The target was the bacterial small ribosomal subunit protein bS16: MLKIKLARIGKKAQPQYHVVVIEDRTKSGTDHVEEIGYYNPLSKDKELRIDMKSYNSWLAKGARPTDTVRSLALRLSKVTK

The starting antibody Fv, numbered sequentially along its heavy (H:) and light (L:) chains, was: VH: QVQLVQSGAEVKKPGSSVKVSCKASGGSISGSKISWVRQAPGQGLEWMGWIRPHSGSTNYAQKFQGRVIITADESSNTAYMELNSLKSEDTAVYYCAKDETYYDKDDPGNLATVMAIWGQGTMVTVSS VL: DIVLTQTPLSLPVSLGDQASISCRSSQSLDGSNGPSSLHWYLQKPGQSPKLLIYKISNRFSGVPDRFSGSGSGTDFTLKISRVEAEDLGVYFCSQYSLFGPNTFGAGTKLELK

Folding the sequences together gives this model.
Amino acid sequence: MLKIKLARIGKKAQPQYHVVVIEDRTKSGTDHVEEIGYYNPLSKDKELRIDMKSYNSWLAKGARPTDTVRSLALRLSKVTK
Amino acid sequence: QVQLVQSGAEVKKPGSSVKVSCKASGGSISGSKISWVRQAPGQGLEWMGWIRPHSGSTNYAQKFQGRVIITADESSNTAYMELNSLKSEDTAVYYCAKDETYYDKDDPGNLATVMAIWGQGTMVTVSS
Amino acid sequence: DIVLTQTPLSLPVSLGDQASISCRSSQSLDGSNGPSSLHWYLQKPGQSPKLLIYKISNRFSGVPDRFSGSGSGTDFTLKISRVEAEDLGVYFCSQYSLFGPNTFGAGTKLELK
């Protein structure tokens, strides 16, 4: 099952995230992970970037975003016109 | 094991175009970026652009904007780079490279994405 | 664009020597480009670049433990504890960008004296 979720890339005290497409087929596997975004909740502007063309394309193929990712993507859709 | 195989060497005249192919085997080109990187004789590596084959999303280096077109065809598992209005300065080896994502061994909750898989390169010679 | 400056550009060695290669970025790699996005490649004559170290310090599969990477912010180092003949070639540092251009250092040629 394809999912779109946040993956932590920062230190424990300073978490930063990539928005990743992952196949939840194996516990050890990252062979099918694509990184499509970046989220820094602790930065001054709470930096958020998602390749929305890729995000929507993965949704069309049945990828399931987490509630958090869905909310972040919606935020970008409202700001970017 | 994903492998990238590129089309053969080409000799072109100034002002013409070249289109280099990059076919993946042992895995899909979908779900990762494919970059094109060139290397002029005796020179370093120069990133030209990438494509996300699944969506068609692209980014081109400013130097090549307007001259390069990167495309992908998921059904043939192949990416393409077309460079227009060739000049002698475009003589180089052109590589495709596929991103892969790995765990950070010091913090397995973290991921790293890197251009890990490279094609064999395609020599393009631009001469009168 | 992030500029990567490698020093030295040429590094003559004898087999068994230690070797150290520096890569300095024009801006911190901690931040909007994602932390620790610096990688190292080795290109042997007539070959494509091969991934050596990813995310500063992670040795790629099959890379001997005589190779190590370190650094943070703008300063990064690749070290080879005992140079072997198979280690000769050109080393490139590279910056990975999720949305923007990837960039490369100019390369360091590791060659026999």

All structures and effects on binding described here were predicted by computation, and none was measured.

## Trial 1: H:L111Y

H:Leu111, in CDR-H3, only grazed target residues Ala7, Ile9, Val20 and Glu35. With tyrosine there, predicted affinity was essentially unchanged, and the starting design remained the incumbent. The larger ring packed against the target's Ala7, His32 and Glu35, but closer contact brought no evident benefit.

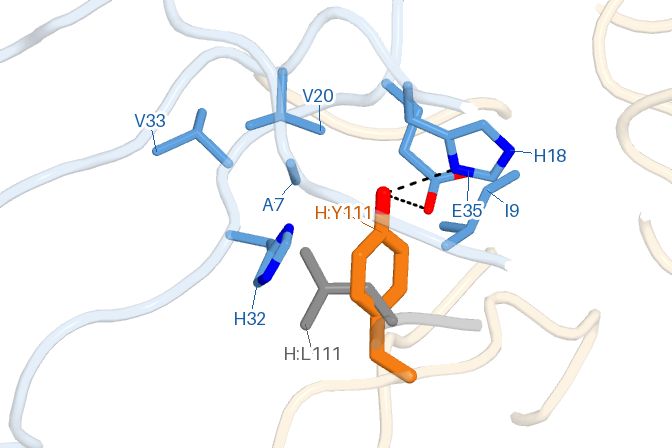
H:L111Y is shown near target Ala7, His32 and Glu35, with the old side chain gray, the new one orange and target residues blue. Throughout, dashed lines are the polar contacts of just the one model drawn; the text follows the consensus of the predictions, so the two can differ.

## Trial 2: L:S36T

L:Ser36, in CDR-L1, had no steady contact with the target. Its replacement by threonine came out ahead in the prediction and became the incumbent. Threonine made no steady contact either, but the backbone of H:His54 gained a hydrogen bond to target Ser57, and H:Tyr103 packed on target Ala7. Any effect was presumably indirect, perhaps through the branched side chain shaping its loop.

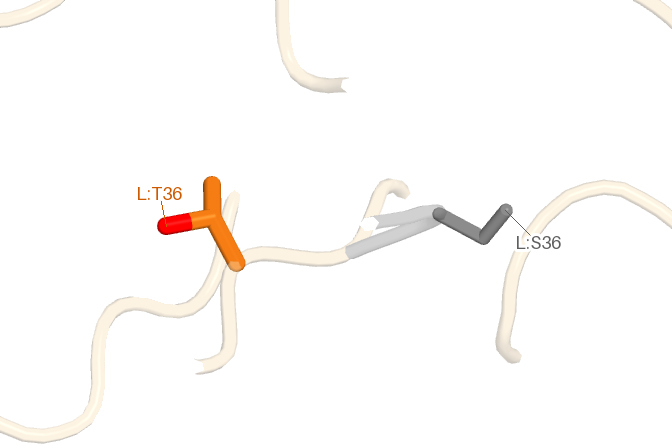
L:S36T is shown with the old binder laid onto the new pose and no target residue close enough to draw.

## Trial 3: H:E100R

This replacement reversed the charge of H:Glu100, a CDR-H3 residue without a steady target contact. Predicted binding stayed about level, and the incumbent stood. The arginine brushed target Gly29 and Asp31 but formed no salt bridge, suggesting that mere proximity to an acidic group was not enough.

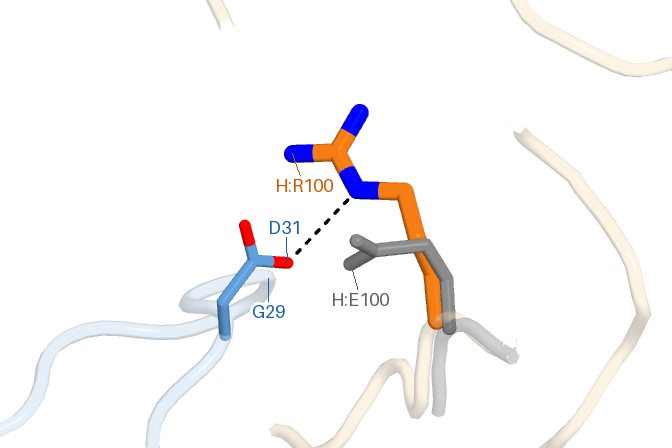
H:E100R is shown with target Gly29 and Asp31.

## Trial 4: H:S55R

H:Ser55, in CDR-H2, lay against Lys53 and Ser54 of a target helix. With arginine, predicted affinity fell, and serine was kept. Arginine reached the same residues, but its neighbors suffered: H:Arg52 left target Ile36, H:His54 lost its backbone hydrogen bond to target Ser57, and H:Ser57 lost its bond to target Asp51. The extra bulk probably displaced the loop.

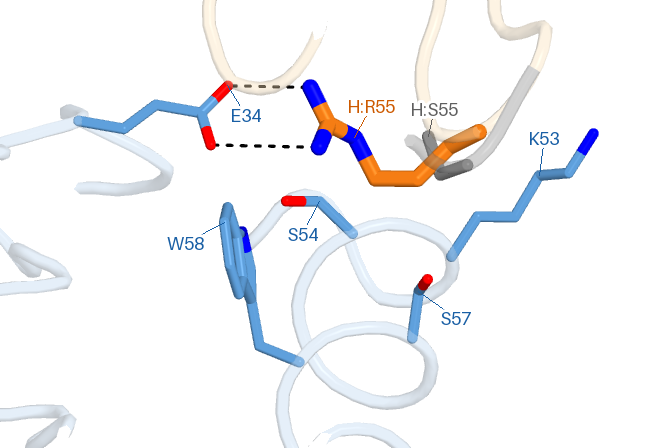
H:S55R is shown with target Lys53, Ser54 and Ser57.

## Trial 5: H:Y103Q

The ring of H:Tyr103, in CDR-H3, rested on target Ala7, Ile22 and Val33. Glutamine was predicted to impair binding and was not adopted. It found no steady contact, and H:Leu111 came away from target His18 and Glu35. New hydrogen bonds elsewhere, including H:Asn110 to the backbone of target Ile9, did not compensate. A flexible polar amide was likely a poor cover for this hydrophobic patch.

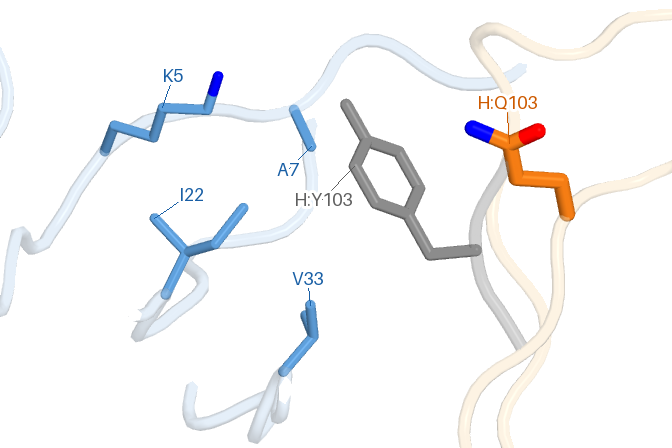
H:Y103Q is shown with target Ala7, Ile22 and Val33.

## Trial 6: L:G34R

L:Gly34, in CDR-L1, made only glancing contact with target Tyr38. Arginine came out neither ahead nor behind in the prediction, leaving the incumbent in place. It packed on Tyr38, as arginine often does on aromatic rings, but the contact apparently added little.

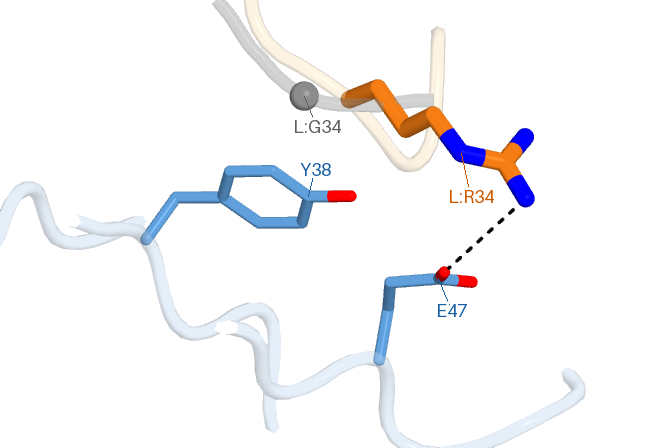
L:G34R is shown with target Tyr38 and Glu47.

## Trial 7: H:T101I

H:Thr101, in CDR-H3, packed against target Val33. Isoleucine left predicted affinity much as it was and was not carried forward. It lay on target His32 and Glu34 instead, while H:Tyr103 traded target Ala7 and Val33 for His32. The gains and losses may have canceled.

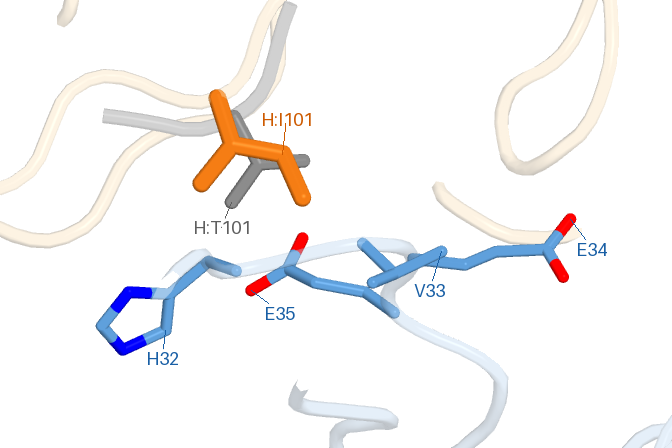
H:T101I is shown with target His32, Val33 and Glu34.

## Trial 8: H:S55K

Here lysine replaced H:Ser55, the CDR-H2 residue nestled against target Lys53 and Ser54. The variant came out behind in the prediction, so the incumbent stayed. Lysine barely reached Lys53, and H:His54 again lost its backbone hydrogen bond to target Ser57, though it gained a bond to target Lys61. As with arginine, size was a plausible cause, possibly compounded by positive charge beside Lys53.

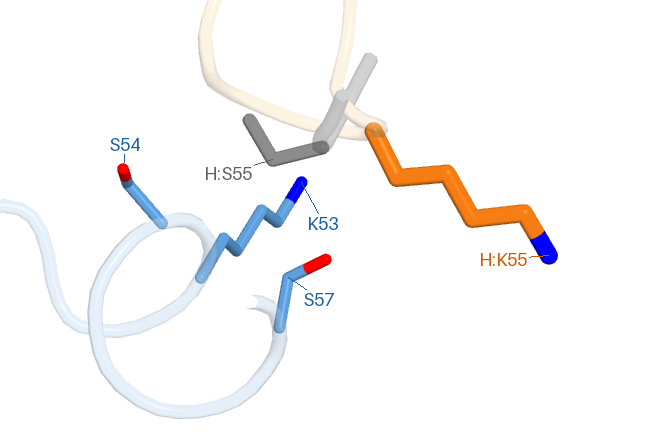
H:S55K is shown with target Lys53, Ser54 and Ser57.

## Trial 9: H:K33A

H:Lys33, in CDR-H1, sat at the fringe of target Glu34 without forming a salt bridge. Predicted affinity rose with alanine, which joined L:S36T in the new incumbent. Alanine also just skimmed Glu34. Elsewhere, H:Ser57 gained packing on target Lys53 and L:Leu98 on target Ile36, while H:His54 and H:Tyr103 lost some packing. Removing a long, unpaired charged side chain may have let the surfaces settle together, although the contacts gave no clear explanation.

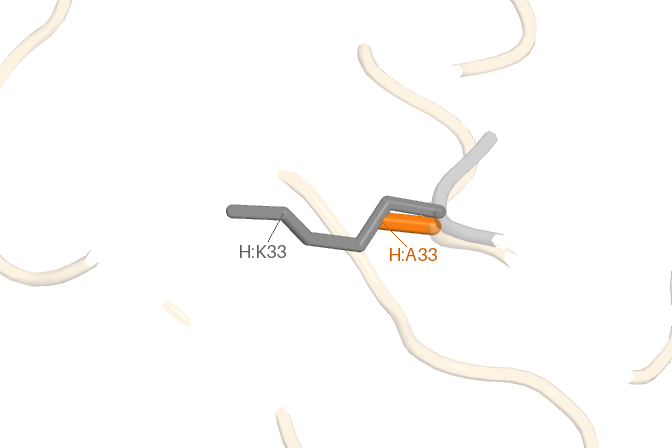
H:K33A is shown with no target residue close enough to draw.

## Trial 10: L:N33P

L:Asn33, in CDR-L1, was in faint contact with target Glu47. Proline made no appreciable difference to predicted binding, and asparagine stayed. The new residue only grazed target Tyr38 and Glu47, so this peripheral site seemed to tolerate a stiffer backbone without profiting from it.

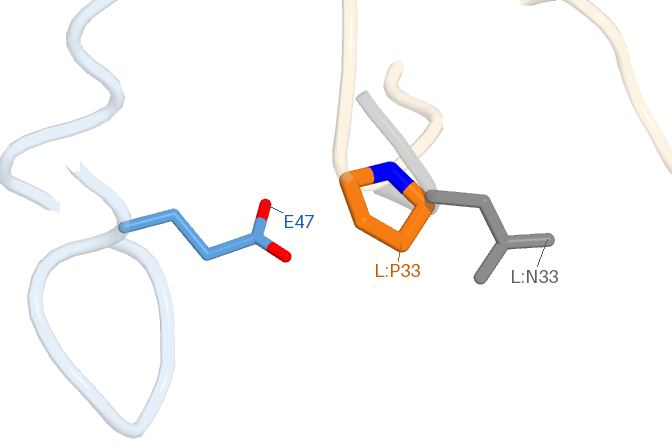
L:N33P is shown with target Glu47.

## Trial 11: H:R52V

H:Arg52, in CDR-H2, formed salt bridges with target Glu34 and Asp51, hydrogen-bonded to the backbone of Glu35, and packed on Ile36 and Asp51. Predicted affinity fell sharply with valine, and the incumbent was retained. The variant could not be placed reliably on the target, so its contacts were unknown. A short, uncharged side chain presumably could not replace the arginine's polar network.

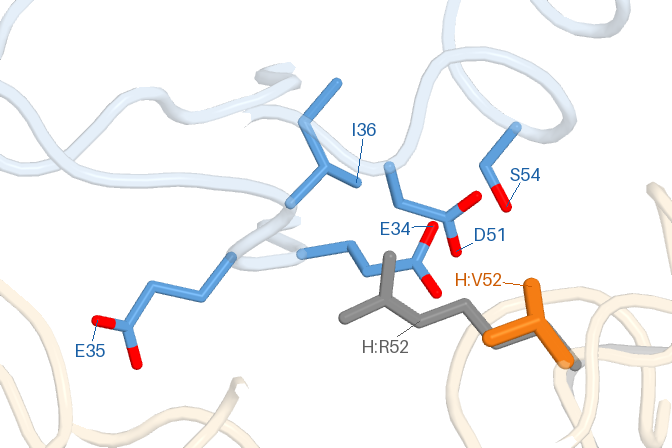
H:R52V is shown laid onto the earlier design's pose, with target Glu34, Glu35, Ile36 and Asp51.

## Trial 12: H:R52L

Leucine was next tried in place of H:Arg52, the partner of target Glu34 and Asp51. It came out far behind in the prediction and was dropped. Leucine scarcely met those residues, and the light chain lost packing on target His18, Gly37 and Asp51. Together with valine, this suggested that the acidic site needed a long, positively charged hydrogen-bond donor, which also helped seat the rest of the antibody.

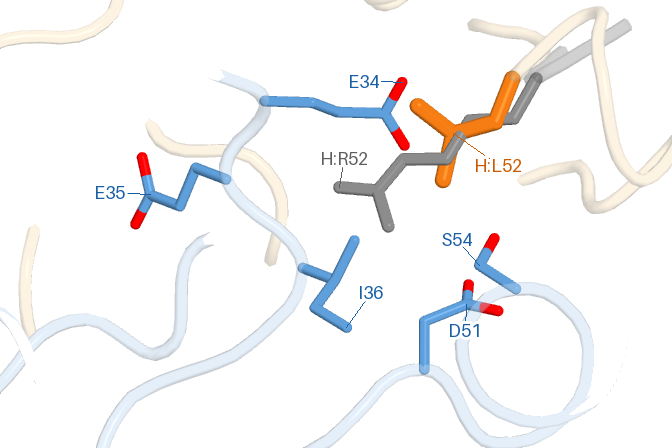
H:R52L is shown with target Glu34, Ile36, Asp51 and Ser54.

## Trial 13: H:G31H

H:Gly31, in CDR-H1, hydrogen-bonded through its backbone to target His32. With histidine, predicted affinity held roughly steady, and the incumbent did not change. The ring packed on target His32 and Trp58, but the hydrogen bond was no longer seen, perhaps making an even exchange.

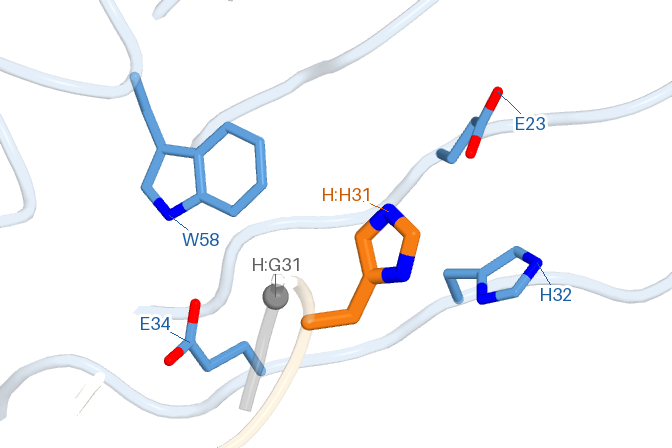
H:G31H is shown with target His32, Glu34 and Trp58.

## Trial 14: H:S55T

In the incumbent, H:Ser55 packed on target Lys53 and Ser54 and also hydrogen-bonded to Ser54. Threonine was predicted to impair binding severely, so serine remained. Only the packing on Lys53 survived at this position. H:His54 lost its backbone hydrogen bond to target Ser57 and its bond to Trp58, and H:Ser57 left Lys53. Threonine keeps the hydroxyl and adds no charge, so crowding of a tight turn best fitted all the replacements tried here.

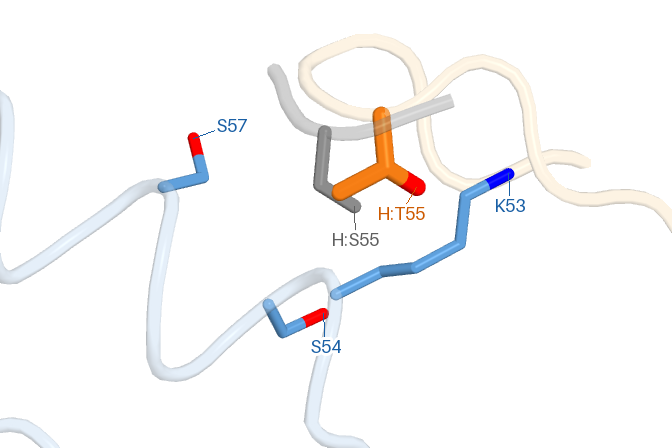
H:S55T is shown with target Lys53, Ser54 and Ser57.

## Trial 15: L:P35A

L:Pro35, in CDR-L1, lay against target Ile9, His18 and Tyr38. Alanine finished about even in the prediction and was not kept. It held only Tyr38, and the salt bridge from H:Glu74 to target Lys61 disappeared. New contacts, including H:His54 with target Glu34 and Lys61, may have offset the losses.

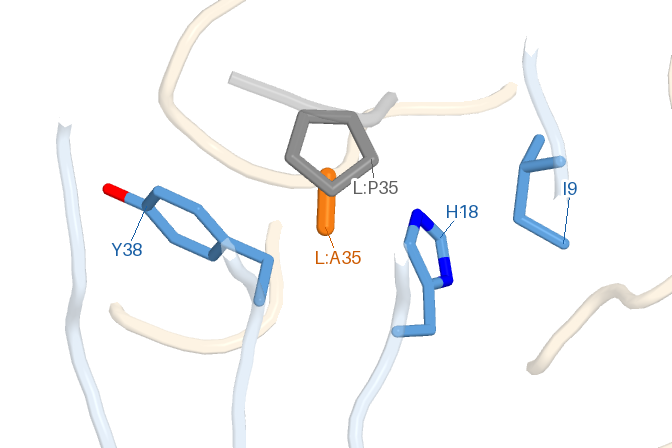
L:P35A is shown with target Ile9, His18 and Tyr38.

## Trial 16: L:G31F

L:Gly31, in CDR-L1, lightly touched target Gln16. Phenylalanine was predicted neither to improve nor to impair binding, and the incumbent stood. Its ring spread over target Ile9, Gln16 and His18, while H:Tyr103 lost target Ile22. Packing gained at the edge may have been paid for elsewhere.

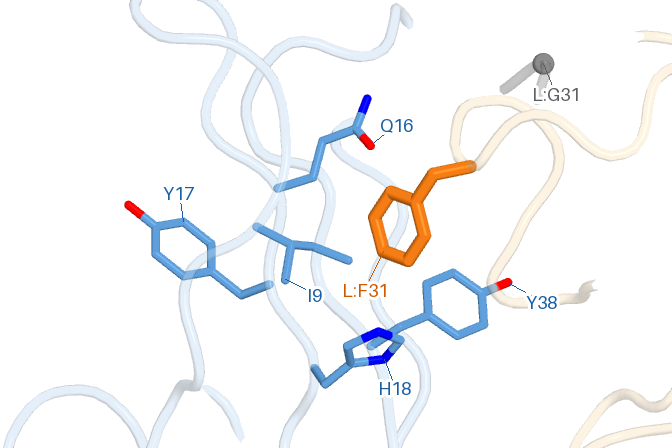
L:G31F is shown with target Ile9, Gln16 and His18, with the old binder laid onto the new pose.

## Trial 17: L:L98M

L:Leu98, in CDR-L3, packed along the target strand at Glu35, Ile36 and Gly37. Predicted affinity hardly moved with methionine, and leucine was retained. Methionine kept only Glu35, and L:Phe99 lost target Ile50 and Asp51. The contacts did not explain why these losses cost so little.

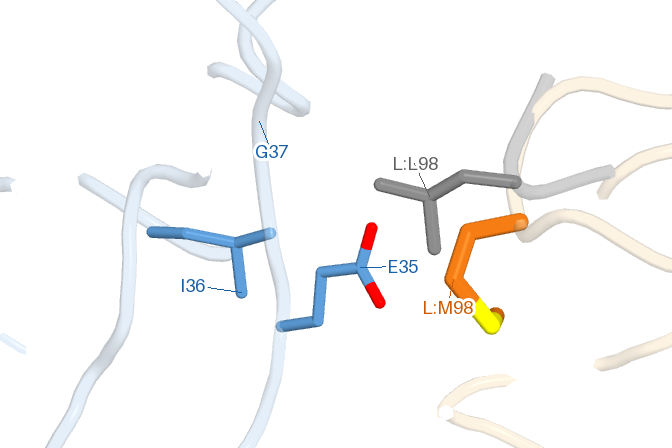
L:L98M is shown with target Glu35, Ile36 and Gly37.

## The resulting design

The best design carried L:S36T/H:K33A and came out far ahead of the start in the prediction, with moderate confidence in its modelled interface. Its sequence was: VH: QVQLVQSGAEVKKPGSSVKVSCKASGGSISGSAISWVRQAPGQGLEWMGWIRPHSGSTNYAQKFQGRVIITADESSNTAYMELNSLKSEDTAVYYCAKDETYYDKDDPGNLATVMAIWGQGTMVTVSS VL: DIVLTQTPLSLPVSLGDQASISCRSSQSLDGSNGPTSLHWYLQKPGQSPKLLIYKISNRFSGVPDRFSGSGSGTDFTLKISRVEAEDLGVYFCSQYSLFGPNTFGAGTKLELK

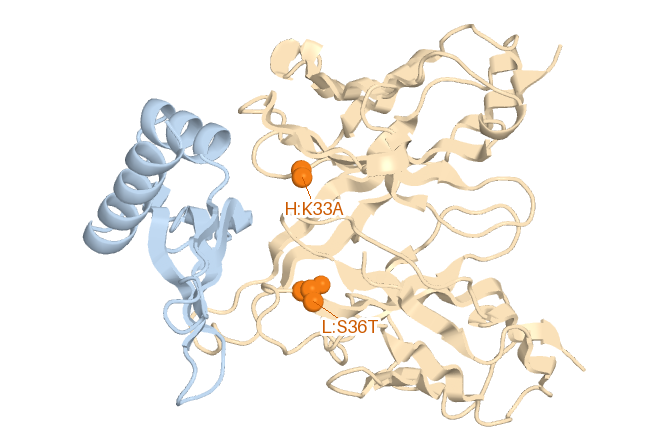
The final complex is shown with the target pale blue, the binder pale orange and the side chains that differ from the start as orange spheres.

## What this target wants from a binder

The predictions favored an interface anchored by CDR-H2. Position H:52 called for arginine, bridging target Glu34 and Asp51, and H:55 for a small serine against target Lys53 and Ser54. In CDR-H3, they preferred the aromatic H:Tyr103 to glutamine over target Ile22 and Val33.

Other modelled contacts were never tested by replacement: H:His54 with the target helix at Ser54, Ser57 and Trp58, H:Ser57 with target Asp51, H:Glu74 with target Lys61, H:Thr113 with target Glu35, and L:Phe99 with target Gly37, Tyr38 and Arg49 through Asp51.

The predicted gains came from threonine at L:36 and alanine at H:33, neither of which gripped the target. Larger side chains at H:31, H:111, L:31 and L:34 added packing without raising predicted affinity. Above all, the predictions argued against aliphatic residues at H:52, anything bulkier than serine at H:55, and giving up the ring at H:103.